The target is a bacterial GNAT family acetyltransferase.

Target sequence: MIKELENFEINEVLDIWLKTNIKAHNFIDKNYWINNYELVKTKYIPNSKTLVYKEHNISKGFVSIMNDSFIGALFVLEDYQGKGIGKSLIDYCKNLYPKLELSVYKENTSAVAFYRKCGFKIEKEMQCEDIPNKEYLMKWIK

Starting nanobody, numbered sequentially rather than by an antibody scheme: QVQLQESGGGLVQPGGSLRLSCAASGTVGSLDVAGWYRQAPGKERELVASILPDDTTRYAESVEGRFTISRDNVKNTLYLQMNSLKPEDTAMYYCRDRWFGSWGQGTQVTVSS

This is the structural model for those sequences.
């Protein structure tokens, strides 16, 4: 079941965000994610539309949308990956918005492949503002 | 929602200076991680300069020593001071906010004699 984030679920979502980013981005120092945790909690989650995938009272993944088009976060807990949860979250967003955009690190090849299977196309490759890594800007249009 | 608007572009002779501004508006205040990009006709958009929450700045090699990025958190505005301008600096200049994924519409800088 996919539903909008409720206040009592915020810490659950932040735990998913932290653990999943550290695991998925082993080419980035984990302190990058730890140091940004408070900003994500206090500024970016409250100013986003966040949708939670929940089964049997377990939050298994989430997606956060900024500016009605930008996917700022999409993460699925490791134990529940490979079960179509990420695609379900993306498909839900495709029903809400006429276009979706995102940035994904070039080195995260599994995420790039996932978004391509979801119908996103690489629009350009760019240098990241805050770390020396490159990223793809990817876009889907209904 | 975060909206960005660039200004300050124009026509200038080689060796001249311009100051670009990027005004941010919306539900949040200051830009935490932001940058200036540029795109010349027929070329890829490239990062020119960026600024982090602790005011650490970074520059592309081609502009280092000539350009300075800064921000005013009271006015919620990002700046790019461009000195010693060269014809190869001719491009559309865009500001971007990383966390919201926002882009401005751009401001044209043209350096020619």
């Amino acid at each position: 079941m996919i539903k909008e984030l409720e206040n009592f679920e915020i810490n659950e979502v932040l735990d998913i965000w932290l653990k999943t980013n550290i695991k998925a981005h082993n080419f980035i120092d984990k302190n990058y994610w730890i140091n940004n945790y408070e900003l994500v909690k206090t500024k970016y989650i409250p100013n986003s539309k966040t949708l939670v995938y929940k089964e049997h009272n377990i939050s298994k993944g989430f997606v956060s949308i900024m500016n009605d088009s930008f996917i700022g976060a999409l993460f699925v807990l490791e134990d529940y990956q490979g079960k179509g949860i990420g695609k379900s979250l993306i498909d839900y967003c495709k029903n809400l918005y006429p276009k979706l955009e995102l940035s994904v690190y070039k080195e995260n090849t599994s995420a790039v492949a996932f978004y391509r299977k979801c119908g996103f196309k690489i629009e350009k490759e760019m240098q990241c503002e805050d770390i020396p890594n490159k990223e793809y800007l990817m876009k889907w249009i209904k | 929602q975060v909206q960005l608007q660039e200004s300050g572009g124009g026509l200038v002779q080689p060796g001249g200076s311009l100051r670009l501004s990027c005004a941010a508006s919306g539900t949040v205040g200051s830009l935490d991680v932001a940058g200036w990009y540029r795109q010349a006709p027929g070329k890829e958009r490239e990062l020119v300069a960026s600024i982090l929450p602790d005011d650490t700045t970074r520059y592309a090699e081609s502009v280092e020593g000539r350009f300075t990025i800064s921000r005013d958190n009271v006015k919620n505005t990002l700046y790019l001071q461009m000195n010693s301008l060269k014809p190869e600096d001719t491009a559309m200049y865009y500001c971007r906010d990383r966390w919201f994924g926002s882009w401005g519409q751009g401001t044209q800088v043209t350096v020619s004699s």

Every structure and binding outcome here is a computed prediction, with no experimental measurement behind it.

## Design 1: D32H

The binder's Asp32, in CDR1, packs against target Leu39 and Lys43, forming a salt bridge with the lysine and a hydrogen bond with Tyr44. Compared with the starting design, D32H is predicted to bind more weakly. Histidine keeps only the Leu39 contact, and binder Val28 and Ser30 also lose Lys43. The negative charge probably anchors this loop to the target's helix.

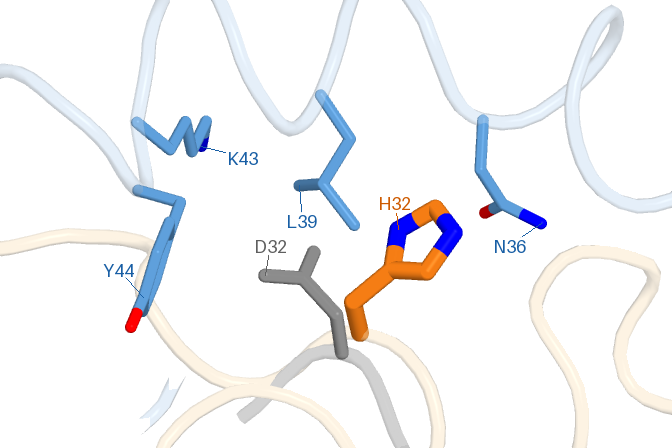
D32H beside target Leu39, Lys43 and Tyr44, with the old side chain gray, the new one orange and target residues blue. Dashes in these pictures mark polar contacts in a single prediction; the text goes by what most predictions agree on, which may be fewer bonds.

## Design 2: G101L

Gly101, in the binder's CDR3, only grazes target Phe70. Adding G101L should make binding weaker, according to the prediction. Leucine packs against Phe70, but hydrogen bonds to target Asn47, Tyr44 and Ser103 disappear, while one to Asn36 forms. The added bulk may shift the binder enough to cost more than it gains.

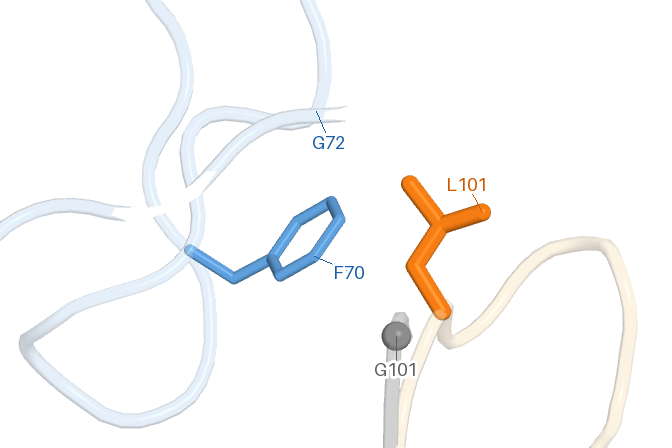
G101L with target Phe70 and Gly72.

## Design 3: R96N

The binder's Arg96, in CDR3, forms salt bridges with target Glu129 and Glu135 and a hydrogen bond with Ser103. Following R96N, the binder is expected to bind far less tightly. No reliable pose emerges, so new contacts cannot be described. Short, neutral asparagine presumably cannot replace a long cation between these carboxylates.

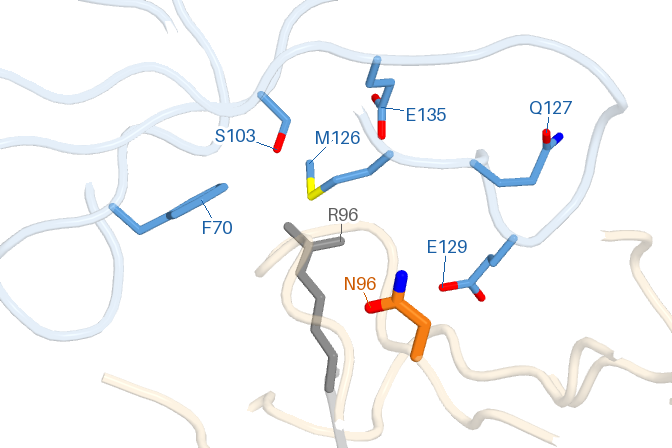
R96N with target Ser103, Glu129 and Glu135.

## Design 4: L52R and R98K

Binder Leu52, in CDR2, rests against target Asp130. Arg98, in CDR3, hydrogen-bonds to Tyr105 and forms salt bridges with Glu129, Asp130 and Glu135. Against the running best, L52R with R98K is predicted to be stronger, and both edits carry forward.

Arg52 adds a hydrogen bond to the Asp130 backbone, which binder Arg58 gives up. Lys98 retains the Tyr105 bond and Asp130 salt bridge, loses the glutamate bridges and reaches target Tyr32. Extra positive charge plausibly suits this acidic loop, but neither edit can be credited alone.

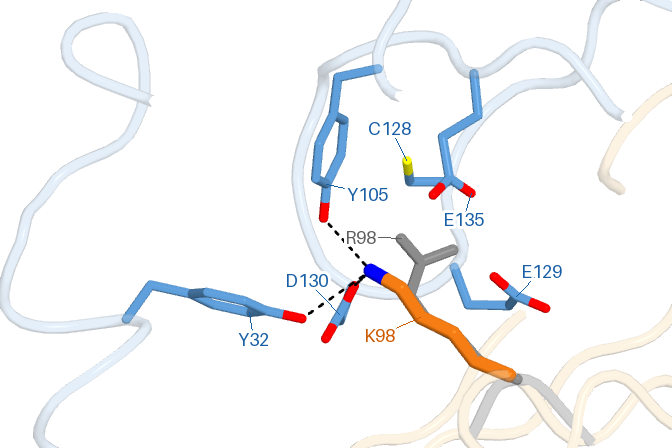
R98K with target Tyr32, Tyr105, Glu129, Asp130 and Glu135.

## Design 5: R58I and G101F

Binder Arg58, in CDR2, now hydrogen-bonds to the backbone of target Cys128 and Ile131, while Gly101 lies lightly against Phe70. Adding R58I and G101F is predicted to make binding much weaker. Ile58 touches Asp130 but cannot supply those bonds. Phe101 packs against Phe70 and Gly72, while CDR1 loses contacts with Lys43 and Tyr44. Lost polar bonds, crowding or both could be responsible.

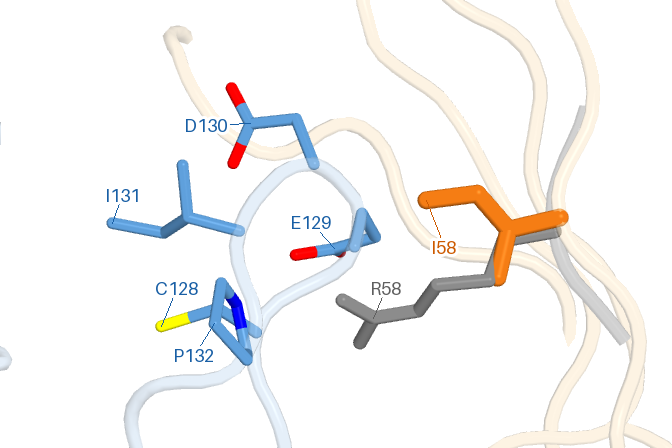
R58I with target Cys128, Asp130 and Ile131.

## Design 6: T27Q and S50R

Binder Thr27, in CDR1, hydrogen-bonds to target Asn47. Ser50, in CDR2, packs against Glu129 and bonds to its backbone. With T27Q and S50R, the binder is expected to hold the target far less tightly. Gln27 only brushes Asn47. Arg50 keeps serine's contacts without gaining a salt bridge, and binder Arg52, Arg58 and Lys98 each lose a contact. Arginine may crowd its neighbors, although the edits are not separated.

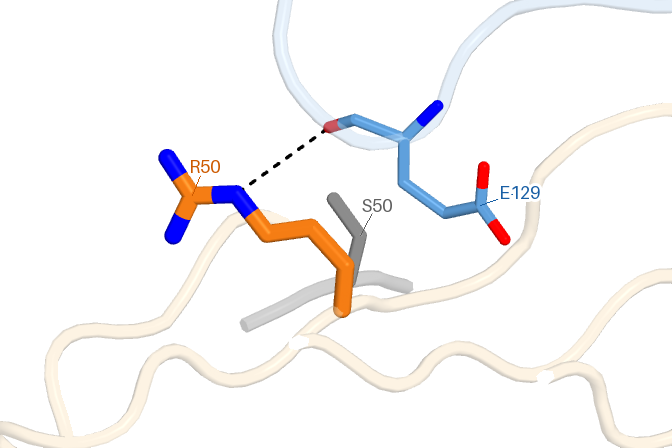
S50R with target Glu129.

## Design 7: S30N and F100I

Binder Ser30, in CDR1, hydrogen-bonds to target Lys43. Phe100, in CDR3, packs against Tyr44, Asn47 and Met66. Relative to the running best, S30N with F100I is computed to be weaker. Both new residues make only glancing contact, and binder Asp32 loses its bond to Tyr44. Branched isoleucine may fill the site less well than a flat ring, though loosening at Lys43 could also explain the result.

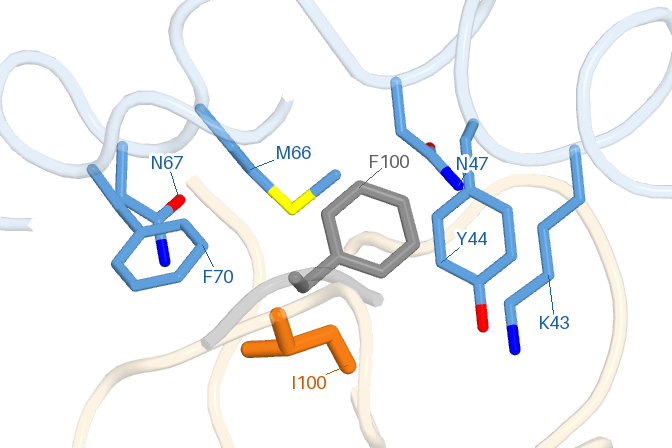
F100I with target Tyr44, Asn47, Met66 and Phe70.

## Design 8: G101P

This edit replaces the binder's Gly101, at the edge of target Phe70, with proline. Adding G101P should weaken predicted binding greatly. Proline packs against Phe70, but hydrogen bonds from binder Asp32, Arg58 and Lys98 are lost, despite some gains elsewhere. Every replacement so far adds Phe70 contact in a weaker design, suggesting that CDR3 needs glycine's small size or backbone freedom.

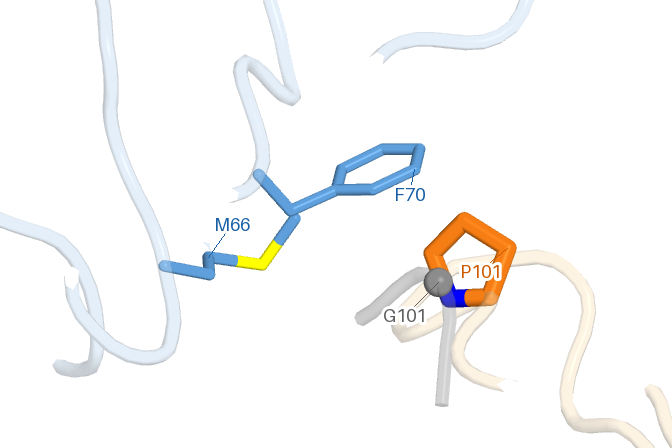
G101P with target Met66 and Phe70.

## Design 9: V33L

The binder's Val33, in CDR1, packs against target Glu129 and Asp130. Following V33L, the binder is predicted to bind more tightly, and this becomes the running best. Leucine touches the same residues, while binder Lys98 gains a salt bridge to Glu135 and Leu47 a backbone bond to Gln127. Gly29 takes over from Ser30 in bonding to target Lys43. The longer side chain may seat the acidic loop better.

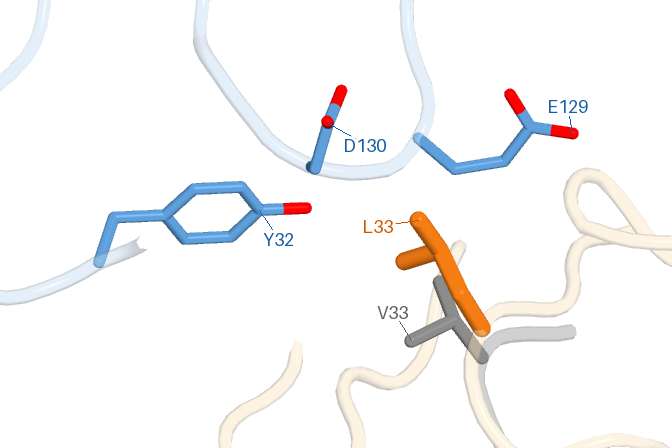
V33L with target Tyr32, Glu129 and Asp130.

## Design 10: T27R

Binder Thr27 now makes only marginal contact with target Asn47. Against the running best, T27R is predicted to be about equivalent, and it is not kept. Arginine finds no lasting partner, so this peripheral position probably contributes little.

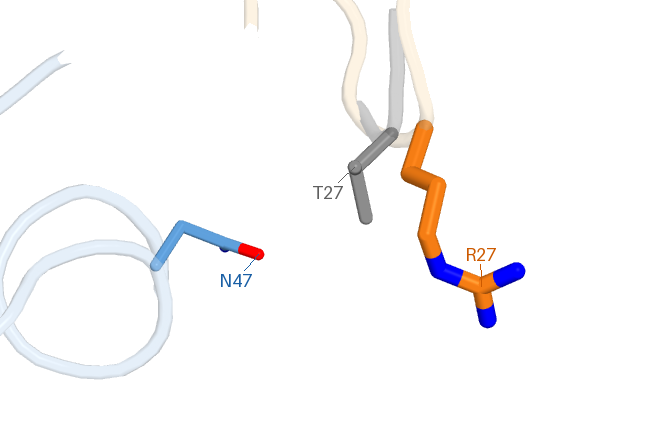
T27R with target Asn47.

## Design 11: A34L

The binder's Ala34, in CDR1, scarcely reaches target Glu129. Adding A34L is expected to make binding much weaker. Leucine is no more engaged, and contacts elsewhere show both gains and losses, so they do not explain the drop. The larger side chain may disturb the nanobody's own packing.

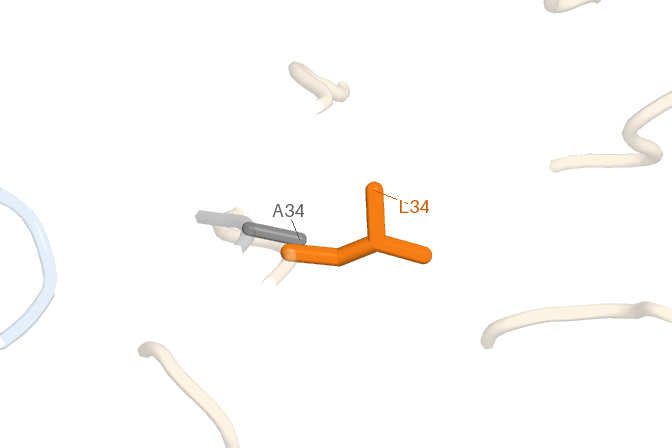
A34L, with no target residue close enough to be drawn.

## Design 12: L33N and R52L

Binder Leu33 packs against target Glu129 and Asp130, which Arg52 touches only lightly at this stage. After L33N and R52L, the binder is predicted to bind less tightly. Asn33 hydrogen-bonds to target Tyr32 and Asp130, and Leu52 packs against Asp130. The new bonds may not repay the cost of stripping water from asparagine, or the lost positive charge may matter more.

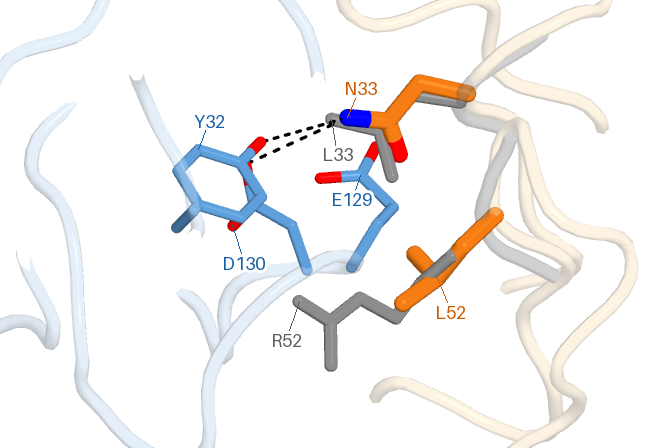
L33N and R52L with target Tyr32, Glu129 and Asp130.

## Design 13: S50G

Binder Ser50 still packs against target Glu129 and hydrogen-bonds to its backbone. Compared with the running best, S50G is predicted to be stronger, and it carries forward. Glycine hardly contacts Glu129, while binder Arg58 gains packing on Asp130, and Asp32 on Lys43. Room for the target's loop may be worth more than serine's hydrogen bond, which also fits the weaker design carrying Arg50.

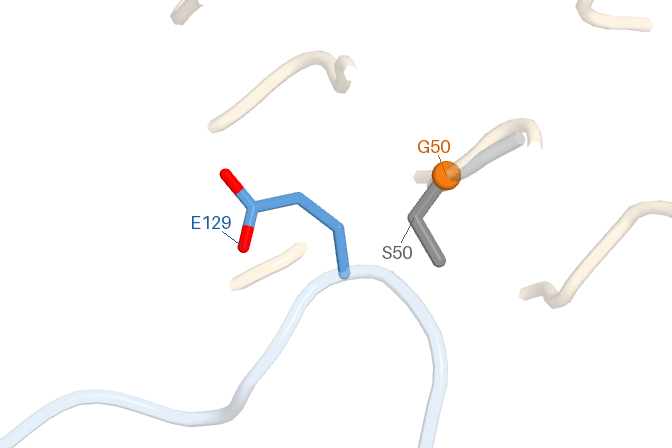
S50G with target Glu129.

## Design 14: K98P

The binder's Lys98 packs against target Glu129 and forms salt bridges with Asp130 and Glu135. Adding K98P should make predicted binding far weaker. Proline keeps the packing but neither bridge. Losing the charge is the likely cause, perhaps compounded by a constrained CDR3 backbone.

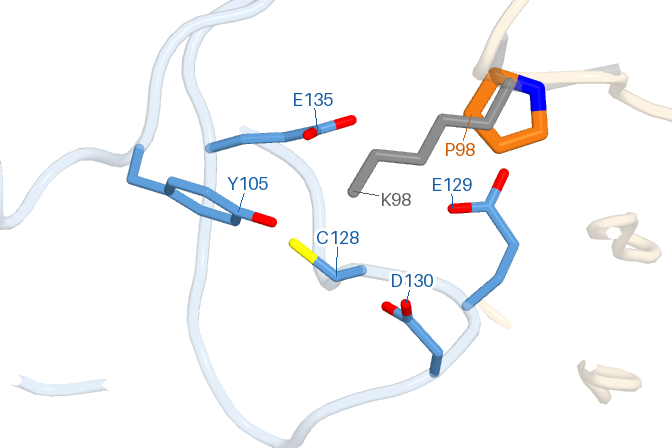
K98P with target Glu129, Asp130 and Glu135.

## Design 15: W99F

Binder Trp99, in CDR3, lies against target Asn36, Leu39 and Tyr44. Following W99F, the binder is expected to bind about as tightly as the running best, which stays unchanged. Phenylalanine retains only Tyr44, suggesting that this aromatic contact supplies most of what the position offers.

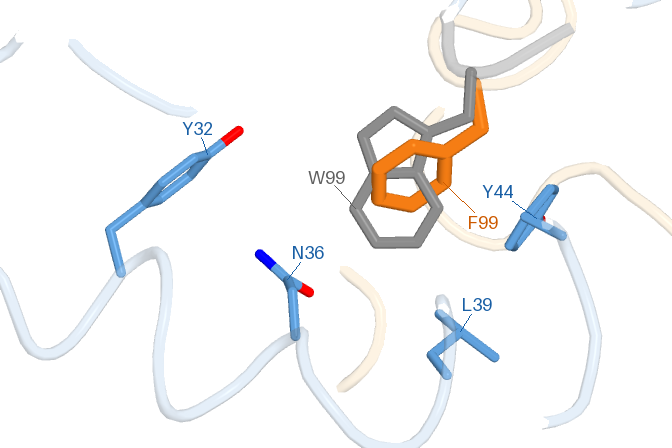
W99F with target Asn36, Leu39 and Tyr44.

## Design 16: F100P

Binder Phe100 packs against target Tyr44 and Met66, and its backbone hydrogen-bonds to Asn67. Against the running best, F100P is predicted to be weaker. Proline touches Met66 and Asn67 but loses Tyr44 and the backbone bond. As with isoleucine, the missing aromatic surface is a plausible cause, and proline also lacks a backbone NH.

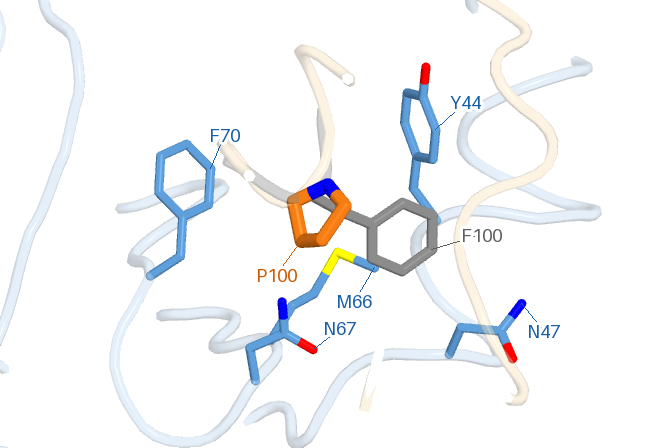
F100P with target Tyr44, Met66 and Asn67.

## What the target favors

The best overall is design 13, carrying V33L, S50G, L52R and R98K. It has a confidently modelled interface and is predicted to bind far more tightly than the start.

Final sequence: QVQLQESGGGLVQPGGSLRLSCAASGTVGSLDLAGWYRQAPGKERELVAGIRPDDTTRYAESVEGRFTISRDNVKNTLYLQMNSLKPEDTAMYYCRDKWFGSWGQGTQVTVSS

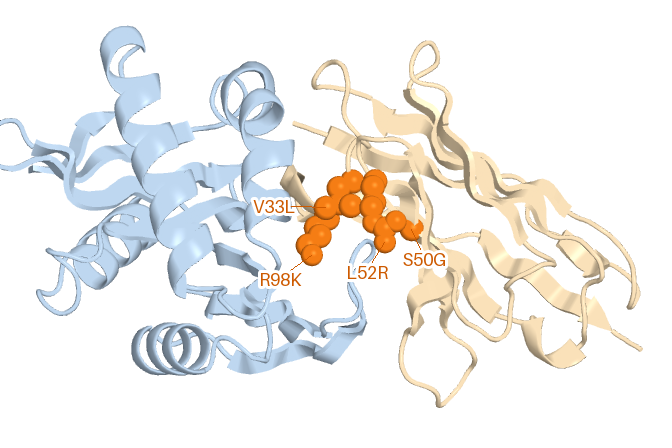
The final complex, with the target pale blue, the binder pale orange and side chains that differ from the start as orange spheres.

The predictions favor positive charge facing target Glu129, Asp130 and Glu135, supplied above all by binder Arg96 and Lys98. Arg52 and Arg58 add bonds to the acidic loop's backbone, though neither is tested alone. Leucine suits position 33, and framework Tyr37, Leu47 and Trp103, never varied, cover the stretch around target Met126 to Glu129.

On the helical side, they favor a carboxylate at binder position 32 for target Lys43 and Tyr44, and aromatic rings at 99 and 100 against Tyr44 and Met66. Either tryptophan or phenylalanine serves at 99, and position 27 appears tolerant.

They also favor keeping binder Ala34, Gly50 and Gly101 small. The changes to avoid are bulk at those positions, loss of charge at 32, 96 or 98, and proline at 98, 100 or 101.